# Mutations at the interface between an antibody Fv and a winged helix-turn-helix regulator

The starting design was an antibody Fv modelled against a winged helix-turn-helix transcriptional regulator from Bacillota, possibly a single domain of it. All structures and outcomes reflect a prediction of the interface, not a laboratory result.

Target: MGDLEKKLITDEFNENERKILAYLYSNGRITVKKASEIIEMSDATARKLLRALVDKEVLCWHGNSKRDPRQYYTLISE

Starting design: VH: QVQLKESGPGILQPSQTLSLTCSFSGFSLSPILLAISWIRQPSGKGLEWLAHIIFEVGKDYNPSLKSRLKISKDTSNNQVFLKITSVDTADTATYYCVQGIFEYWGQGTSVTVSS VL: DIVLTQSPGSLAVSLGQRATISCRASESLSNIVISFLHWYQQKPGQPPKLLIYRASNRASGIPDRFSGSGSRTDFTLTINPVEADDVATYYCQQRWDEVRTFGAGTKLEIK

Folding the sequences together gives this model.
Amino acid sequence: MGDLEKKLITDEFNENERKILAYLYSNGRITVKKASEIIEMSDATARKLLRALVDKEVLCWHGNSKRDPRQYYTLISE
Amino acid sequence: QVQLKESGPGILQPSQTLSLTCSFSGFSLSPILLAISWIRQPSGKGLEWLAHIIFEVGKDYNPSLKSRLKISKDTSNNQVFLKITSVDTADTATYYCVQGIFEYWGQGTSVTVSS
Amino acid sequence: DIVLTQSPGSLAVSLGQRATISCRASESLSNIVISFLHWYQQKPGQPPKLLIYRASNRASGIPDRFSGSGSRTDFTLTINPVEADDVATYYCQQRWDEVRTFGAGTKLEIK
């Protein structure tokens, strides 16, 4: 909990990444649709952003396939 | 140091709009981590979450009530507002504003909907 | 919506004994490490008070006779030993999903 708060105040993440991580501070999971809503961009843009955070080992993806409408992302660990 | 205080009309009639204000102070969190929620509790009954706003991130609503709820903020005055349209006697409850992971609660404001 | 089922609805426990309250979720509330399940105490005429966050972490100022355990869908609040000041209703709450839900509550009494 405290480590995430400290990471959010650094320049390690851009504005949209910070919004996603702040959302996950308050919520256990985030969907592509919700990410799209909070960054105010297309689902495709939101998915690309979430994938980038997975590649940075910040998030973990959960789903059956890349086209799974129920896929979601969580923080990888504390 | 952390304080939250609710204010509302006390009593109103069915079909009116319930307007609630949460005034808060004493938080040292970054605005992007500042989250304020509204929760209600009818007398002698359980807790029902209504909505939350995460400053600079977004809002979420209880889907069973979403068409009647509007949450908003006034950052310069440290206030969050909740409106509930078309109230009914089922909306009679104590209304709380709450910060974060519900660590800080206001004292609550009693609202009665009577004809 | 994620349904949280608390049991029992009420219980009476002798002073000094152990009280155990269960909360079961309709879906997993856990990622690999963290469970998004919280416990609150509410005494008559007062707002709820946070006891346990993320299943097992005591909030500031909460004595160690309150403990939480469990993961995924099954969670337990334990009060041991029970003291007179513990007469209250206890609620579990989840923030796994953006739609917050509470259990129906468990009323603890001293017998």

Numbering is sequential along each chain; binder residues carry VH or VL, and unprefixed residues are the target's. CDR-H1 and CDR-H2 lay against the helical face around A22 and Y23, while CDR-L3 met the S26–R29 stretch and CDR-L1 reached toward the C-terminus. Each round was compared with the parent sequence, the best design up to that point.

## 1. VH L29R, VH S30F and VL E98D

These mutations left predicted binding about as it was, and the parent sequence stayed. VH F30 added packing against E5 and I9, while VH R29 made no lasting contact. VL D98 exchanged a hydrogen bond to Y23 for a salt bridge with K34, so gains and losses may have cancelled.

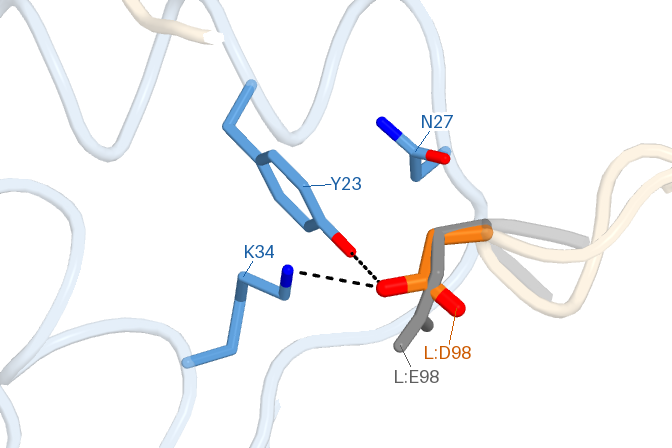
VL E98D near Y23, N27 and K34, with the old side chain gray, the new one orange and target residues blue. Only one of the repeated predictions is pictured each time, with dashes for its possible hydrogen bonds; some don't hold up in repeat predictions, and the text doesn't count them.

## 2. VH L33G, VL I34Q and VL E98R

This combination seemed to hurt predicted binding and was dropped. VH L33 had packed against E5, L8, A22 and Y25, all of which glycine relinquished. VL R98 lost the hydrogen bond to Y23. A new one from VL Q34 to S77 apparently could not compensate.

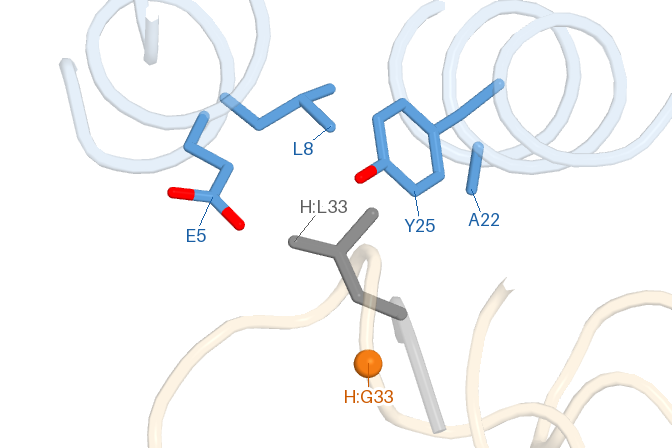
VH L33G with E5, L8, A22 and Y25.

## 3. VH A35L

For the VH A35L variant, predicted binding improved, and it became the parent sequence. Both alanine and leucine only grazed S26, so the contacts do not explain the gain. The larger side chain may have supported the neighbouring loops.

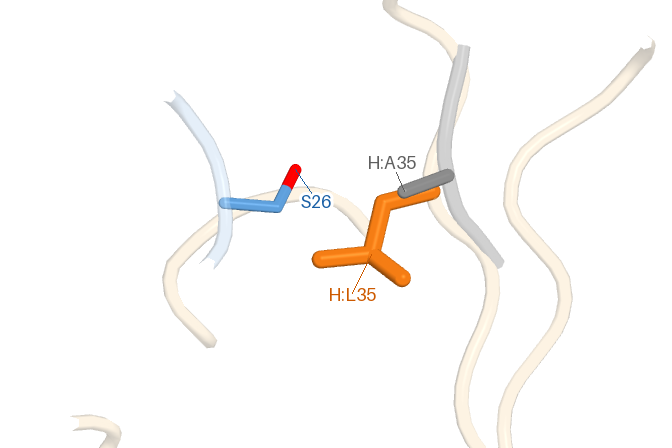
VH A35L beside S26.

## 4. VH I54D

Owing to VH I54D, the modelled complex weakened greatly, and the mutation was rejected. Isoleucine had packed against Y23; with aspartate, no reliable binding arrangement emerged. A charged group was probably a poor substitute for hydrocarbon against this aromatic ring.

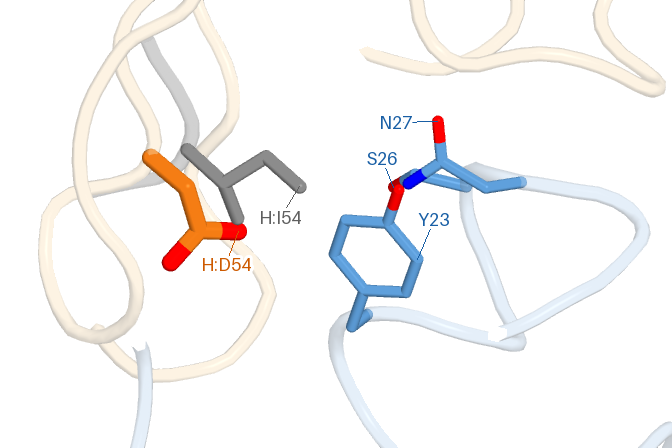
VH I54D with Y23, S26 and N27.

## 5. VH D60Y, VL I32F and VL E98N

What these mutations did was reduce predicted binding sharply, so none was kept. VH Y60 packed against Y23 but forfeited the salt bridge with K34. VL F32 reached C60 and H62, and VL N98 traded its hydrogen bond from Y23 to N27. Removing both acids near K34 plausibly outweighed the added packing.

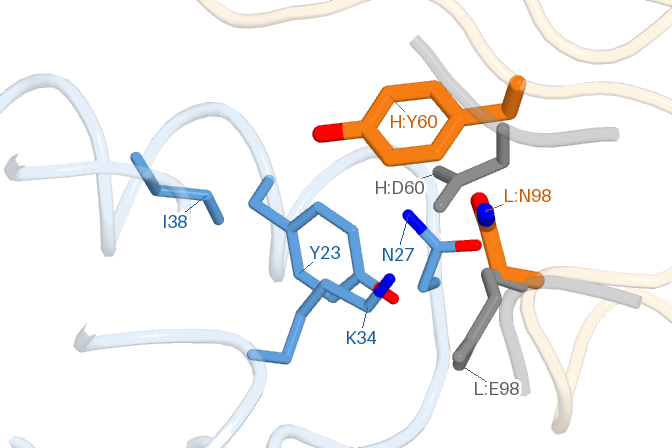
VL E98N and VH D60Y with Y23, N27, K34 and I38.

## 6. VH I54V and VL N31V

This pair appeared to hurt predicted binding severely and was discarded. VL V31 still packed against T74, but VH V54, one carbon smaller than isoleucine, no longer held Y23. Together with round 4, this suggested a need for nonpolar reach at VH 54, although the VL mutation may have contributed.

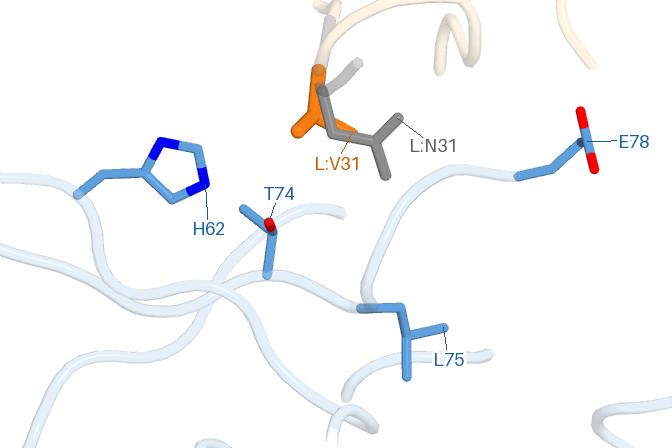
VL N31V with H62, T74, L75 and E78.

## 7. VH H52G, VL F36I and VL R100K

For this variant, predicted binding deteriorated, and the parent sequence stood. The ring of VL F36 had covered N27 and G28, whereas isoleucine scarcely reached G28. VL K100 kept the hydrogen bond to N27 but lost that to the S26 backbone, and VH G52 gave up a marginal contact with N27. All three thus loosened contact with the same stretch.

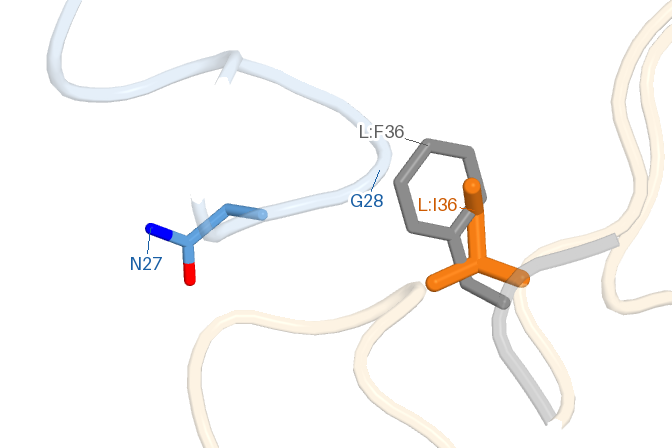
VL F36I with N27 and G28.

## 8. VL E27Q, VL I34R and VL W96Y

With these mutations, the modelled complex weakened greatly, and they were abandoned. No dependable pose remained. VL W96 had packed against G28, R29, Y72 and T74 while hydrogen-bonding backbone to backbone with G28 and R29. Its replacement by a smaller ring was a likelier cause than changes to the less engaged VL E27 and VL I34, but was not isolated.

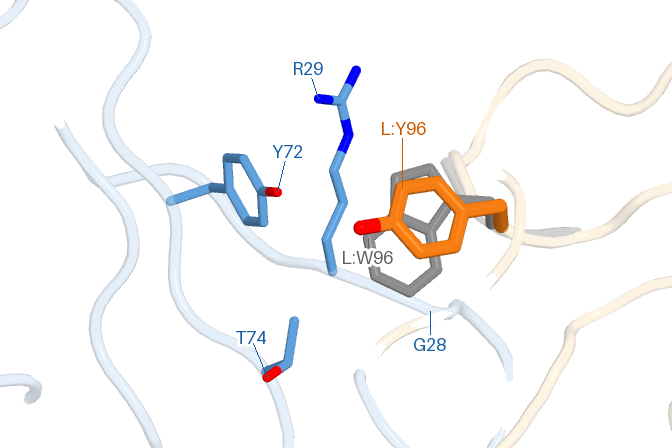
VL W96Y with G28, R29, Y72 and T74.

## 9. VH D60E and VL F36A

The effect of this pair was a large reduction in predicted binding, and it was not retained. VH E60 preserved the salt bridge with K34, but VL A36 lost hold of N27 and G28. Packing by VH against A22, Y23 and Y25 also receded, suggesting that the Fv had shifted.

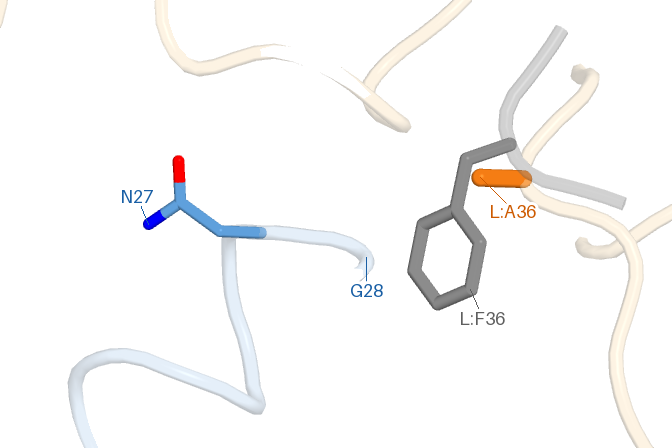
VL F36A with N27 and G28.

## 10. VH I32H, VH V57W and VH K59E

These mutations seemed to hurt predicted binding badly and were set aside. The variant could not be placed with confidence. VH I32 had packed against R18 and A22, and VH V57 against Y23 and I38, so rings may have crowded sites suited to aliphatic side chains. VH K59 had only brushed K34.

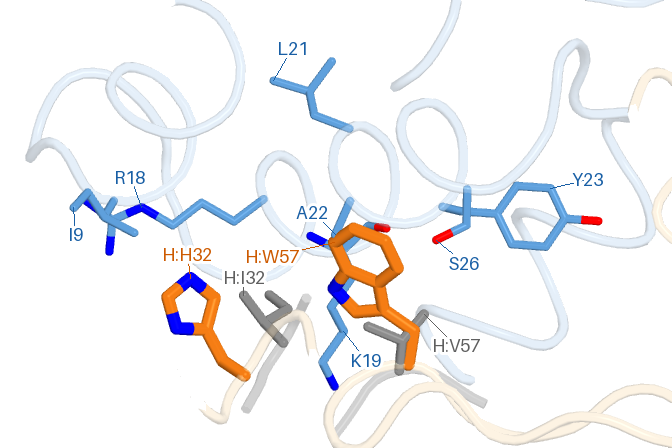
VH V57W and VH I32H, laid onto the parent sequence's pose, with I9, R18, K19, L21, A22, Y23 and S26.

## 11. VH L33I and VL E98D

For this variant, binding was predicted to deteriorate, leaving the parent sequence in place. VH I33 retained E5, A22 and Y25 but missed L8, perhaps because it branches closer to the backbone. VL D98 again exchanged the Y23 hydrogen bond for a salt bridge with K34. That mutation had been tolerated in round 1, pointing tentatively to the leucine's loss.

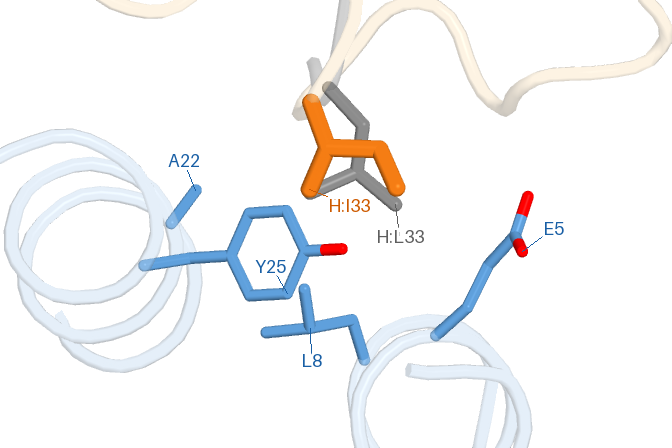
VH L33I with E5, L8, A22 and Y25.

## 12. VH D60Y and VL N31W

Owing to this pair, the modelled complex weakened drastically, and neither was carried forward. No credible pose was found. Tyrosine removed the charge that had paired with K34, while tryptophan may have been too bulky where VL N31 had rested against T74.

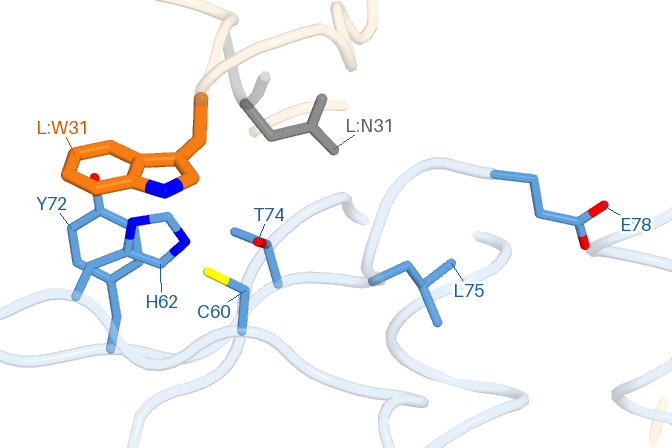
VL N31W with C60, H62, Y72, T74, L75 and E78.

## 13. VH L35G, VL I34D and VL E98D

This set reduced predicted binding greatly and was rejected. The model again settled on no reliable arrangement. Glycine removed the bulk gained in round 3, and VL D34 put an acid where isoleucine had packed against the acidic E78. Either could have mattered, as could shortening the VL side chain that had bonded to Y23.

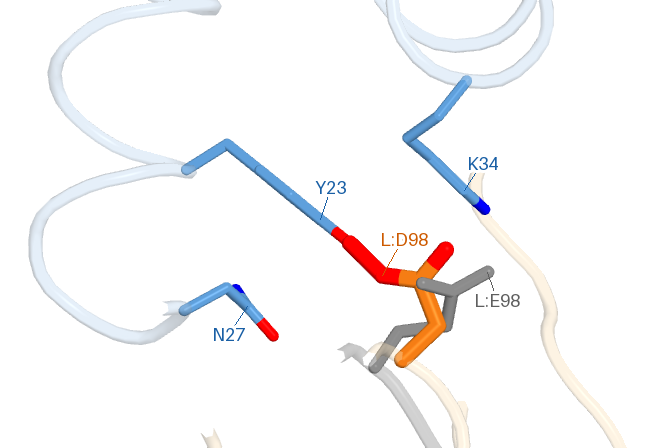
VL E98D with Y23, N27 and K34.

## 14. VH I101N, VL F36Y and VL R95N

Together these seemed to help predicted binding, and all entered the parent sequence. VL Y36 preserved aromatic packing on N27 and G28. VL N95 kept the backbone pairing with G28 and restored a hydrogen bond to the S26 backbone, which arginine had made in the starting design. VH N101 lightly touched Y25 and S26, where isoleucine had made no lasting contact. Small amides may suit this polar surface, although no mutation could be credited alone.

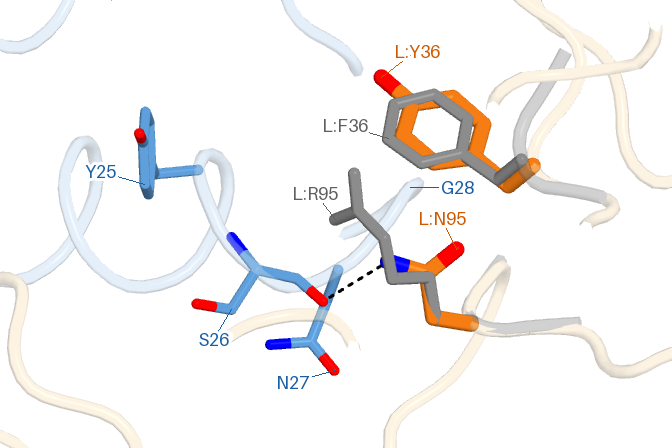
VL F36Y and VL R95N with Y25, S26, N27 and G28.

## 15. VH L33G and VL E98D

For this variant, predicted binding declined, and it was dropped. Glycine again vacated the patch around L8, A22 and Y25, and neighbouring VH I32 lost R18, K19 and A22. VL D98 made only faint contacts where glutamate had hydrogen-bonded to Y23 and packed against K34.

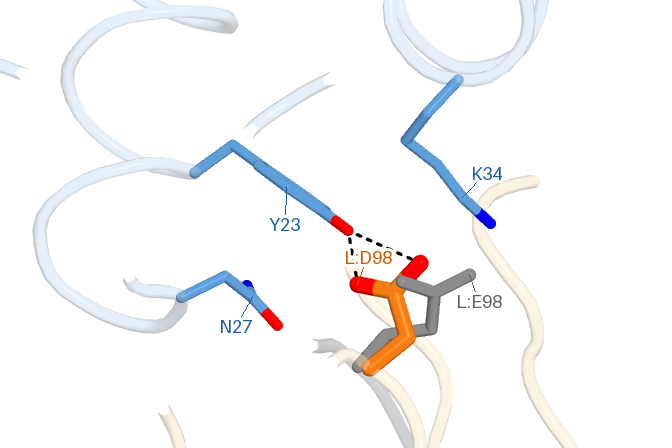
VL E98D beside Y23, N27 and K34.

## 16. VH G58S and VL I32G

Owing to this pair, the modelled complex strengthened, and both were kept. VH S58 came into slight contact with Y23 and I38, while VL 32 made no lasting contact before or after. VL W96 regained packing on T74, lost in round 14. These small changes explain little; the loops may have settled more favorably.

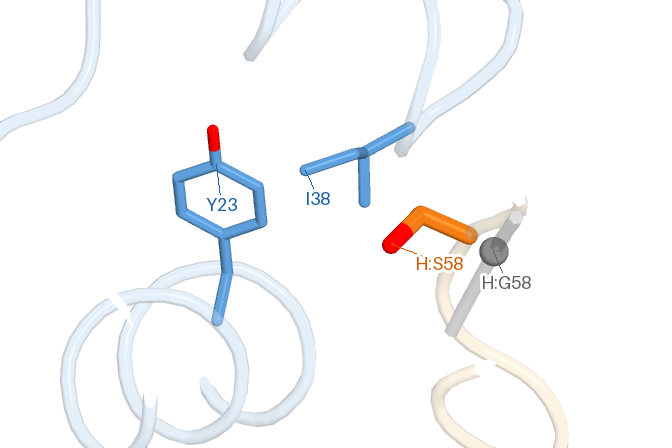
VH G58S with Y23 and I38.

## What the predictions favor

The best design came from round 16, with a confidently modelled interface and far better predicted binding than the start. It carried VH A35L, G58S and I101N, and VL I32G, F36Y and R95N.

Final design: VH: QVQLKESGPGILQPSQTLSLTCSFSGFSLSPILLLISWIRQPSGKGLEWLAHIIFEVSKDYNPSLKSRLKISKDTSNNQVFLKITSVDTADTATYYCVQGNFEYWGQGTSVTVSS VL: DIVLTQSPGSLAVSLGQRATISCRASESLSNGVISYLHWYQQKPGQPPKLLIYRASNRASGIPDRFSGSGSRTDFTLTINPVEADDVATYYCQQNWDEVRTFGAGTKLEIK

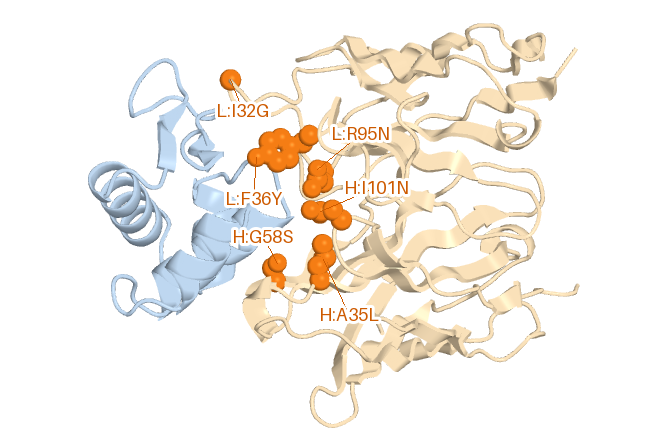
The final complex, with the target pale blue, the binder pale orange and side chains differing from the start as orange spheres.

On the helical face, the predictions favor aliphatic side chains: leucine at VH 33 against L8, A22 and Y25, isoleucine at VH 54 against Y23, and isoleucine and valine at VH 32 and 57. Leucine is preferred at VH 35 despite little direct contact.

Around S26–R29, they favor tryptophan at VL 96, an aromatic ring at VL 36, and hydrogen bonds from VL N95 and VL R100. The basic K34 and R29 were paired with VH D60 and VL D97, while VL E98 bonded to Y23.

Only the mutations at VH 35 and 54 were tested singly, so the other preferences remain inferences. With that reservation, the predictions argue against shrinking or charging VH 54, replacing the leucine at VH 33, removing the ring at VL 36, losing the acid at VH 60, and forcing rings into VH 32, VH 57 or VL 31.